Scientist: A histidine on one helix of our target, a bacterial DUF4258 domain-containing protein, meets three side chains of the starting nanobody.

The target sequence is: MVDIETIQKRVQDGNYLVKSHAIIHALKEGFERQHIIEAVLNGKIIEEYPDSERVLICGNAILAKDVDIYLHVVCEYADPVYIEFVTAYIPDEIEWEKPPFKRRKR

The starting binder is: QVQLVESGGGLVQAGGSLRLSCAASRSDLIINIMGWYRQAPGKQRELVADISDLGVTEYADSVKGRFTIARDNAKNTAYLQMNSLKPEDTAVYYCNALSFSRRPEDLWGQGTQVTVSS

Predicted complex (target, then binder):
Amino acid sequence: MVDIETIQKRVQDGNYLVKSHAIIHALKEGFERQHIIEAVLNGKIIEEYPDSERVLICGNAILAKDVDIYLHVVCEYADPVYIEFVTAYIPDEIEWEKPPFKRRKR
Amino acid sequence: QVQLVESGGGLVQAGGSLRLSCAASRSDLIINIMGWYRQAPGKQRELVADISDLGVTEYADSVKGRFTIARDNAKNTAYLQMNSLKPEDTAVYYCNALSFSRRPEDLWGQGTQVTVSS
């Protein structure tokens, strides 16, 4: 089992990898690798997927002066040393509350 | 509910080829990443290859140049062409699909045995 503090410590120690899918998707949506890291360091776990040893993290990132967003980051913790960021995206306001820590009830 | 339907495994001699298929049970779900992981007895599950809905691919170093992943987005189906198979490719191959557009979903197939004899 993993908690947010363990993930954040591994990131701070440089024990992480960012998958190319995450970087490419970030470029498509207008954010960068650094924003993924920032969101993780400021974020918390909002969903767990234990069968694949993954969690969903929601955190804030600053895109530009006075412009910030919430990102969702899919994080895999299967490796005992490294955290892998599988993908990241800007949460859909239709599916997620504002701020996007919980799914909307429908 | 969405399920992954896998096919294409089996027994093949070293140097041979196999093609795996993985289809989501619903074609109206946007699957952002599809791919295969494999697990040999006593080993950790490892990524083999995956492909995004934009066609971006990633391969494990051990399969680069031998395996090719492709997908048909209209059918929510991925294909893994495995050429020049080696005994060390022997494993159960699990399809994985990740959707995060409408509802984040992390889906796994039941697994397909691939056995490569020397």

How should I read the mutants?

Colleague: Structures and outcomes alike are computed predictions, with no assay behind them. That histidine is target His21. Nanobody numbering is sequential, and each mutant is built on the running best and compared with it.

Scientist: Does L29F+L54D+E58D do anything to binding at all?

Colleague: Yes, it strengthens predicted binding and becomes the running best. In the binder's CDR2, Asp54 forms a salt bridge with target Lys28, which leucine only grazed. Position 58 trades a hydrogen bond to target Ser20 for a salt bridge with Lys19, despite the target's nearby Glu84. Binder residue 29 makes no lasting contact either way. Pairing with the lysines plausibly helps, but no mutation is isolated.

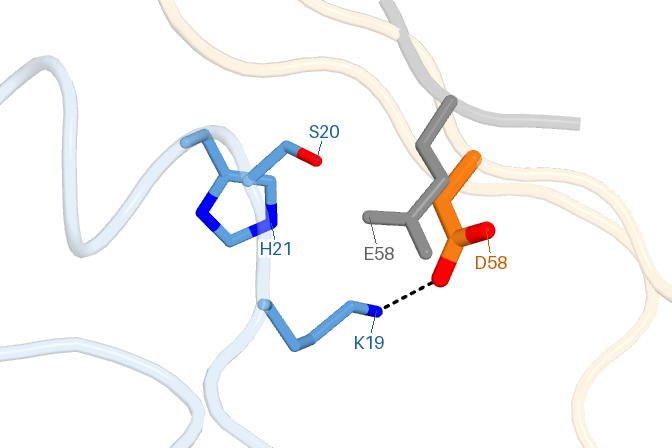
E58D beside target Lys19, Ser20 and His21, with the old side chain gray, the new one orange and target residues blue. Each close-up shows one of several predicted models, with close polar atoms joined by dashes; the text counts only contacts that most of the models share.

Scientist: How does V56F affect recognition of the target?

Colleague: Predicted recognition suffers. Binder Val56 rests against target His21 and Ile24, whereas phenylalanine keeps only Ile24. The ring may be too bulky to settle beside the histidine.

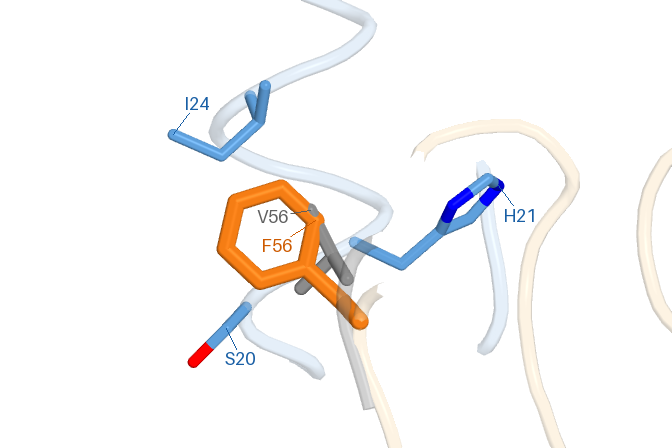
V56F beside target Ser20, His21 and Ile24.

Scientist: Does N96Q leave affinity intact?

Colleague: No, predicted affinity drops. Binder Asn96, in CDR3, hydrogen-bonds to target Arg54. Glutamine carries the same amide one carbon farther out, which may spoil the geometry, though this mutant cannot be placed reliably.

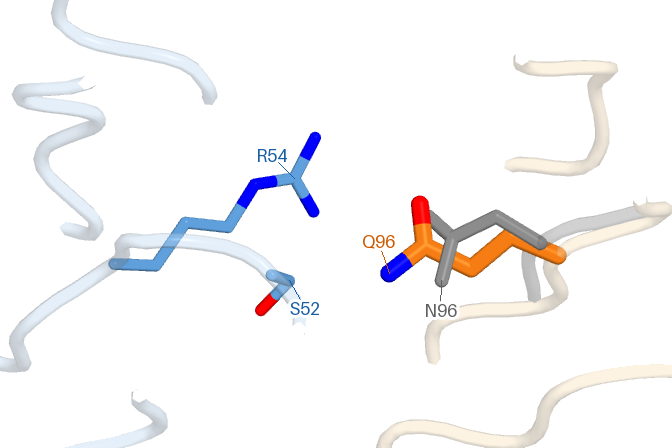
N96Q near target Ser52 and Arg54.

Scientist: Does R102G hurt binding?

Colleague: No, it is predicted to help, and it is carried forward. The CDR3 arginine only brushes target Asp92, Glu95 and Trp96, and glycine still brushes the first two. These contacts don't explain the gain.

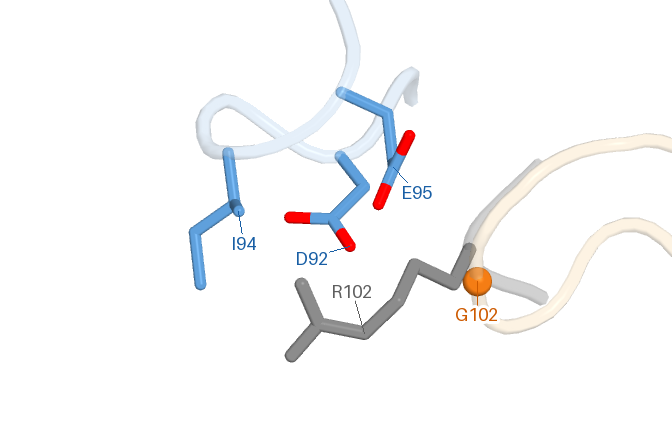
R102G near target Asp92, Ile94 and Glu95.

Scientist: Is binding increased, decreased or unchanged with D54Y?

Colleague: About unchanged in the prediction, so Asp54 stays. Tyrosine replaces the salt bridge to target Lys28 with packing against that lysine, suggesting that a charge is optional here.

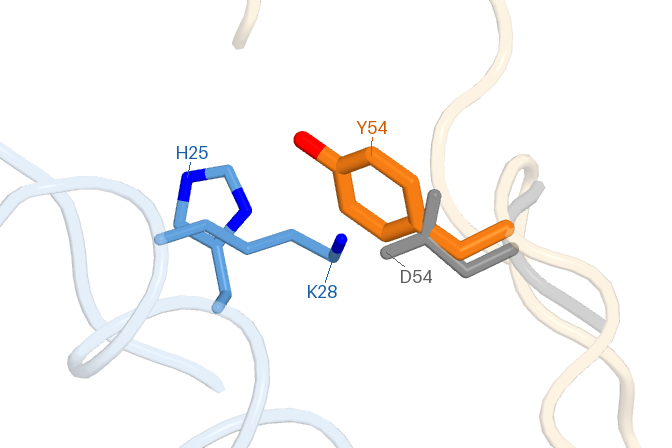
D54Y beside target His25 and Lys28.

Scientist: Weaker or stronger with R103Y?

Colleague: Predicted to be far weaker. The binder's Arg103, in CDR3, lies near the target's own Arg103, so removing a positive charge might look attractive. Yet the tyrosine mutant has no dependable placement, and the contacts leave the loss unexplained.

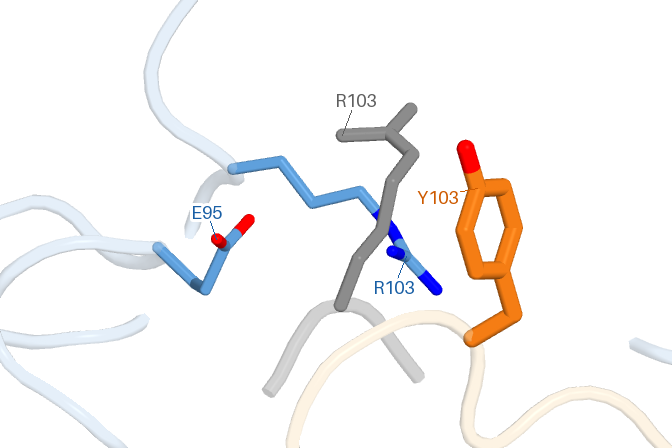
R103Y laid onto the earlier design's pose, near target Glu95 and Arg103.

Scientist: Does I33V+D58N make any difference?

Colleague: Yes, it greatly weakens predicted binding. Valine shortens the CDR1 side chain lying against target His21, while asparagine removes the charge that pairs with target Lys19. Either could matter, and the mutant's position on the target is uncertain.

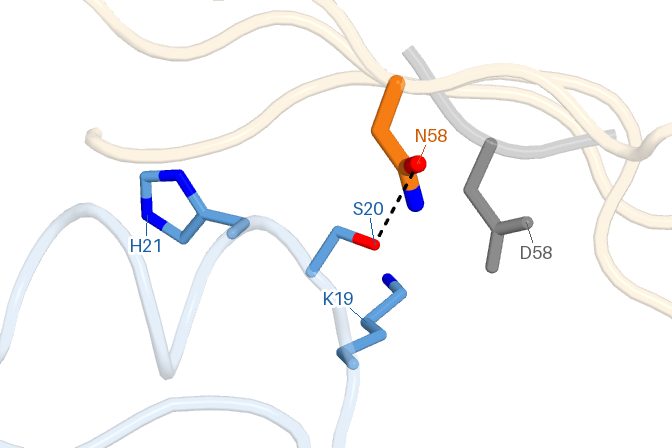
D58N beside target Lys19, Ser20 and His21.

Scientist: Help me understand what D50N+L98Y+F100Y does to recognition.

Colleague: Modelled recognition suffers badly. Binder Asp50 loses the charge behind its salt bridge to target Lys19. In CDR3, tyrosines replace Leu98, which skims the target's strands, and Phe100, which sits against target His25, Thr87 and Tyr89. Lost charge or crowding could be responsible, but there is no trustworthy structure to consult.

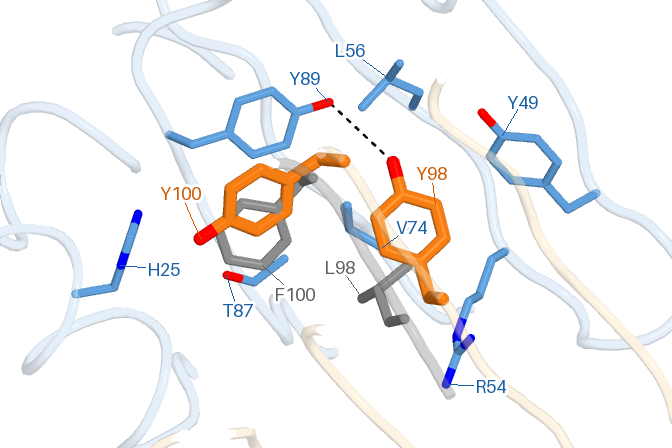
L98Y+F100Y among target residues including His25, Val74, Thr87 and Tyr89.

Scientist: Does affinity survive R103S intact?

Colleague: No, computed affinity falls. Serine escapes the like-charge pairing but makes no lasting target contact, and binder Asp58 stops packing against target Lys19. Simply removing this charge appears to be no remedy.

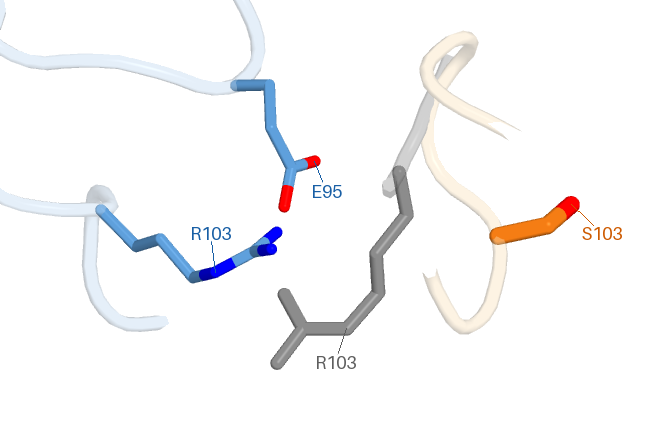
R103S near target Glu95 and Arg103.

Scientist: Does R103H+P104F harm binding?

Colleague: No, predicted binding improves, making this the running best. Binder His103 hydrogen-bonds to target Glu95. Where Pro104 lay against the target's loop residues Trp96 and Arg103, Phe104 reaches Tyr49, Val74 and Tyr89 on its strands. That largely hydrophobic patch plausibly suits a phenyl ring, although this pair alone cannot apportion the credit.

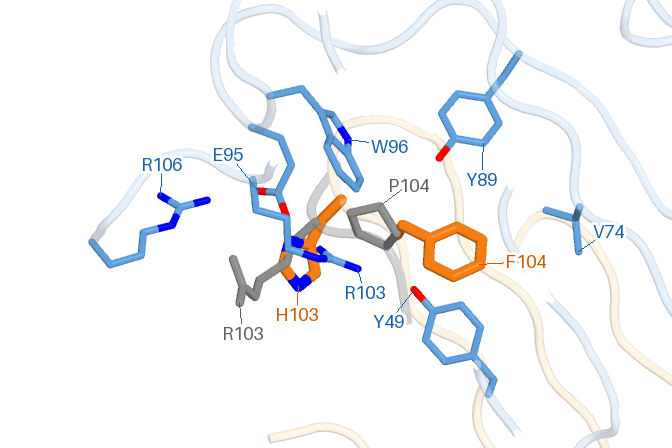
R103H+P104F among target residues including Tyr49, Val74, Tyr89, Glu95 and Trp96.

Scientist: How would you classify binding with D50T+S52M+F104G?

Colleague: Sharply decreased in the prediction, with the binder sitting differently. In CDR2, Thr50 touches target Ile24, losing aspartate's bonds to Lys19 and His21. Binder residue 52 moves from target His21 to Ser20, and Gly104 has no side chain to cover the hydrophobic patch. Several anchors vanish together, so none takes the blame alone.

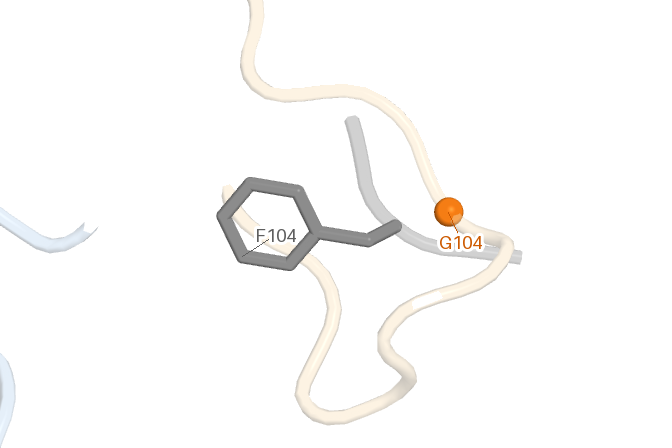
F104G with the old binder laid onto the new pose and no target residue close enough to draw.

Scientist: Is the binder weaker or stronger with I33L+F100L?

Colleague: Weaker, as modelled. Binder Leu33 still meets target His21, and Leu100 keeps phenylalanine's three partners. However, target His21 loses its hydrogen bond from binder Asp50 and its packing with binder Val56. Shape seems to matter beyond simply being hydrophobic.

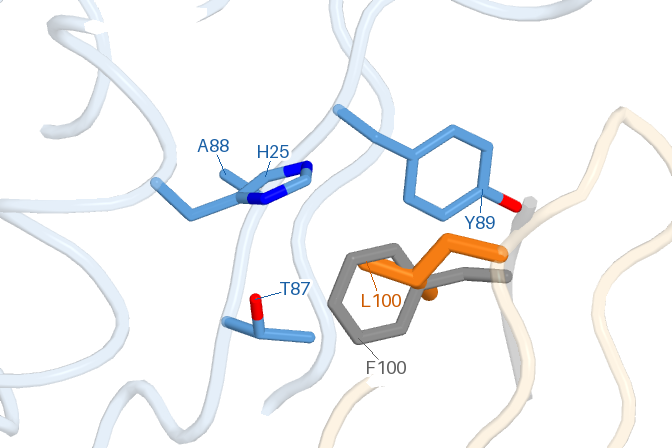
F100L beside target His25, Thr87 and Tyr89.

Scientist: Does G102N+F104I change binding at all?

Colleague: Not really: it is predicted to be neutral, and the running best stands. Binder Asn102 remains as peripheral as glycine. Ile104 keeps target Tyr49, exchanges Val74 and Tyr89 for Leu56, and adds a backbone hydrogen bond to target Arg103. Another nonpolar side chain can apparently serve here.

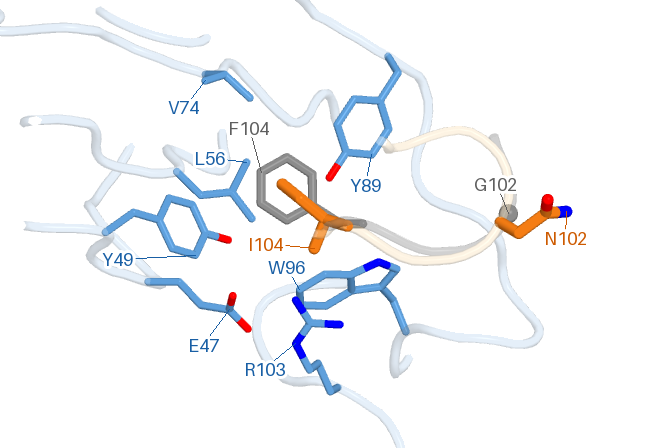
G102N+F104I with target residues including Tyr49, Leu56, Val74, Tyr89 and Arg103.

Scientist: What happens to recognition with V56S+G102R?

Colleague: Predicted recognition improves, and both mutations are kept. Binder Ser56 replaces valine's packing with a hydrogen bond to target His21, while Arg102 only skirts target Asp92, Ile94 and Glu95. Since removing that arginine helped earlier, serine is the likelier contributor, though it is not tried alone.

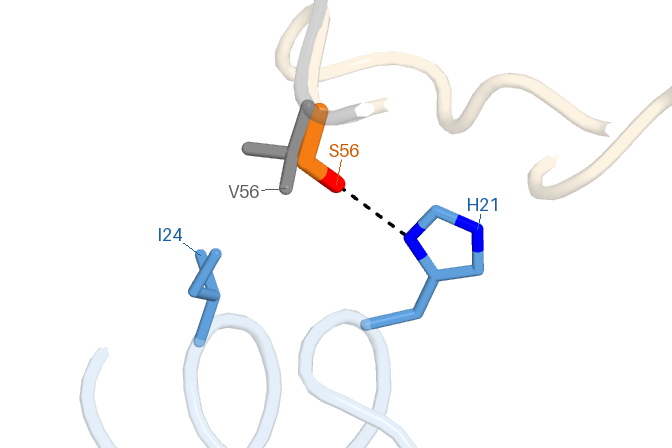
V56S beside target His21 and Ile24.

Scientist: Is affinity preserved with F104Y?

Colleague: No, predicted affinity drops steeply. Tyrosine retains phenylalanine's contacts with target Tyr49, Leu56, Val74 and Tyr89, plus the backbone hydrogen bond to target Arg103. The contacts therefore don't explain it. One possibility is that the hydroxyl sheds water without finding a hydrogen-bond partner.

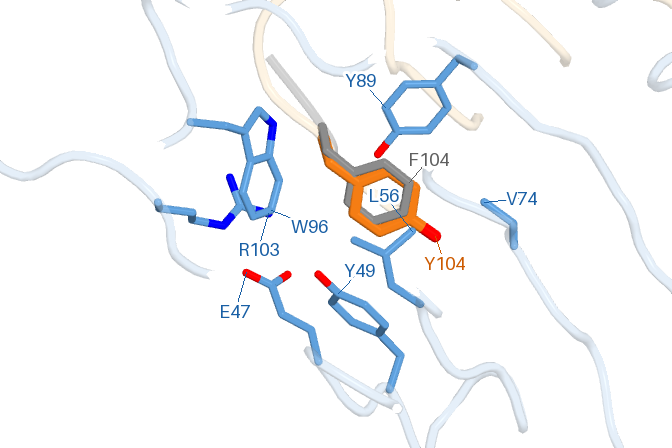
F104Y among target residues including Tyr49, Leu56, Val74 and Tyr89.

Scientist: Does H103R hurt binding?

Colleague: No, it is expected to help, and it joins the running best. The hydrogen bond to target Glu95 becomes a salt bridge, and binder Ile33 gains contact with target Thr87. That attraction may outweigh repulsion from target Arg103 and Arg106. Arginine lacked this bridge beside binder Pro104, so its surroundings probably matter.

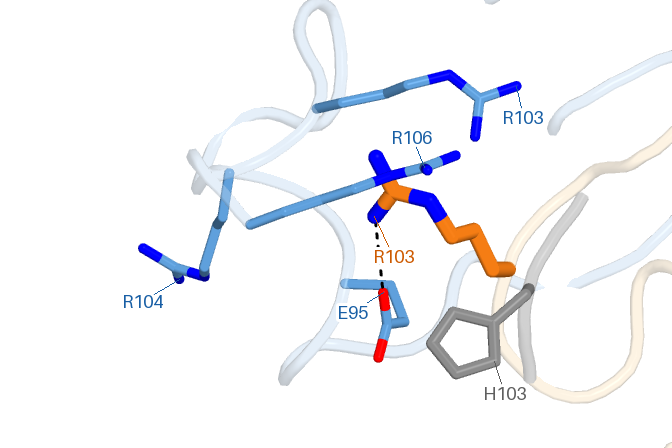
H103R near target Glu95, Arg103 and Arg106.

Scientist: Increased, decreased or unchanged binding for I33L+D58T?

Colleague: Decreased, by prediction. Binder Leu33 keeps target His21 but loses Thr87, and Thr58 gives up the salt bridge to target Lys19. The binder's framework residues Tyr37 and Trp108 also lose hydrogen bonds to target Glu76 and Ser52, respectively. Either mutation could contribute.

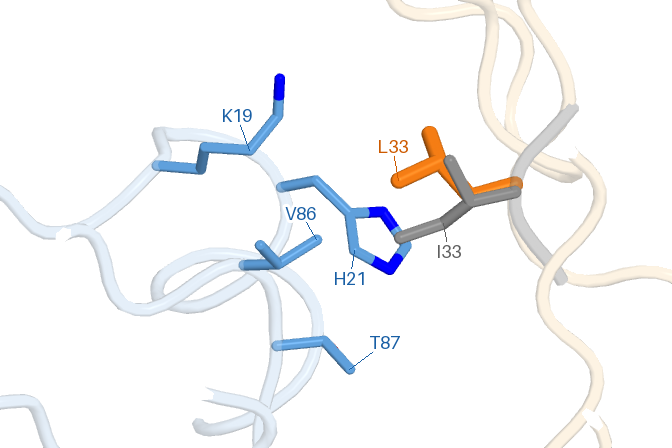
I33L near target Lys19, His21, Val86 and Thr87.

Scientist: Weaker or stronger with F104Y, now beside binder Arg103?

Colleague: Again far weaker in the prediction. The ring keeps its partners, while binder Ile33 and Asp50 lose packing against target Thr87 and His21, respectively. A penalty with either neighbour suggests that the hydroxyl itself is the problem.

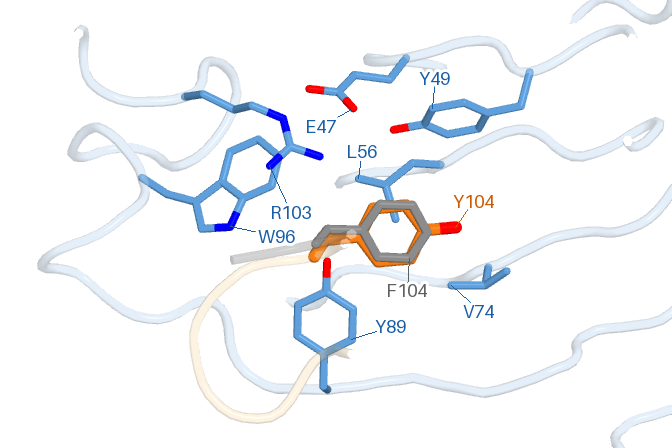
F104Y with target residues including Glu47, Tyr49, Leu56, Val74 and Tyr89.

Scientist: Which design comes out best overall?

Colleague: The running best after H103R, predicted to bind far better than the start, with a confidently modelled interface. Its net mutations are L29F+L54D+V56S+E58D+P104F.

Its sequence is: QVQLVESGGGLVQAGGSLRLSCAASRSDFIINIMGWYRQAPGKQRELVADISDDGSTDYADSVKGRFTIARDNAKNTAYLQMNSLKPEDTAVYYCNALSFSRRFEDLWGQGTQVTVSS

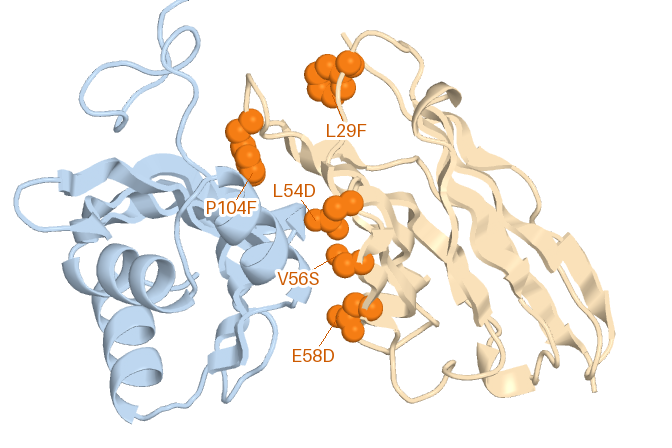
The final complex, with the target pale blue, the binder pale orange and side chains that differ from the start as orange spheres.

Scientist: So what does this target want from a binder?

Colleague: The predictions favor nonpolar CDR3 side chains against its strands and adjoining helix: Phe104 on target Tyr49, Leu56, Val74 and Tyr89, and Phe100 on target His25, Thr87 and Tyr89. Around target His21, they favor the binder's Ile33 with small polar neighbours, Asp50, Ser52 and Ser56.

They also favor matched charges: binder Asp50 and Asp58 for target Lys19, binder Arg103 for target Glu95, and binder Asp106 for target Arg54, which also hydrogen-bonds to the binder's Tyr37 and Asn96. Binder position 54 looks more tolerant, and ends up against target Ile24.

On the binder, the predictions argue against tyrosine at 104, tyrosine or serine at 103, phenylalanine at 56 and glutamine at 96. Removing the acids facing target Lys19 or reshaping binder positions 33 and 100 also looks risky, though that evidence comes only from combined mutations.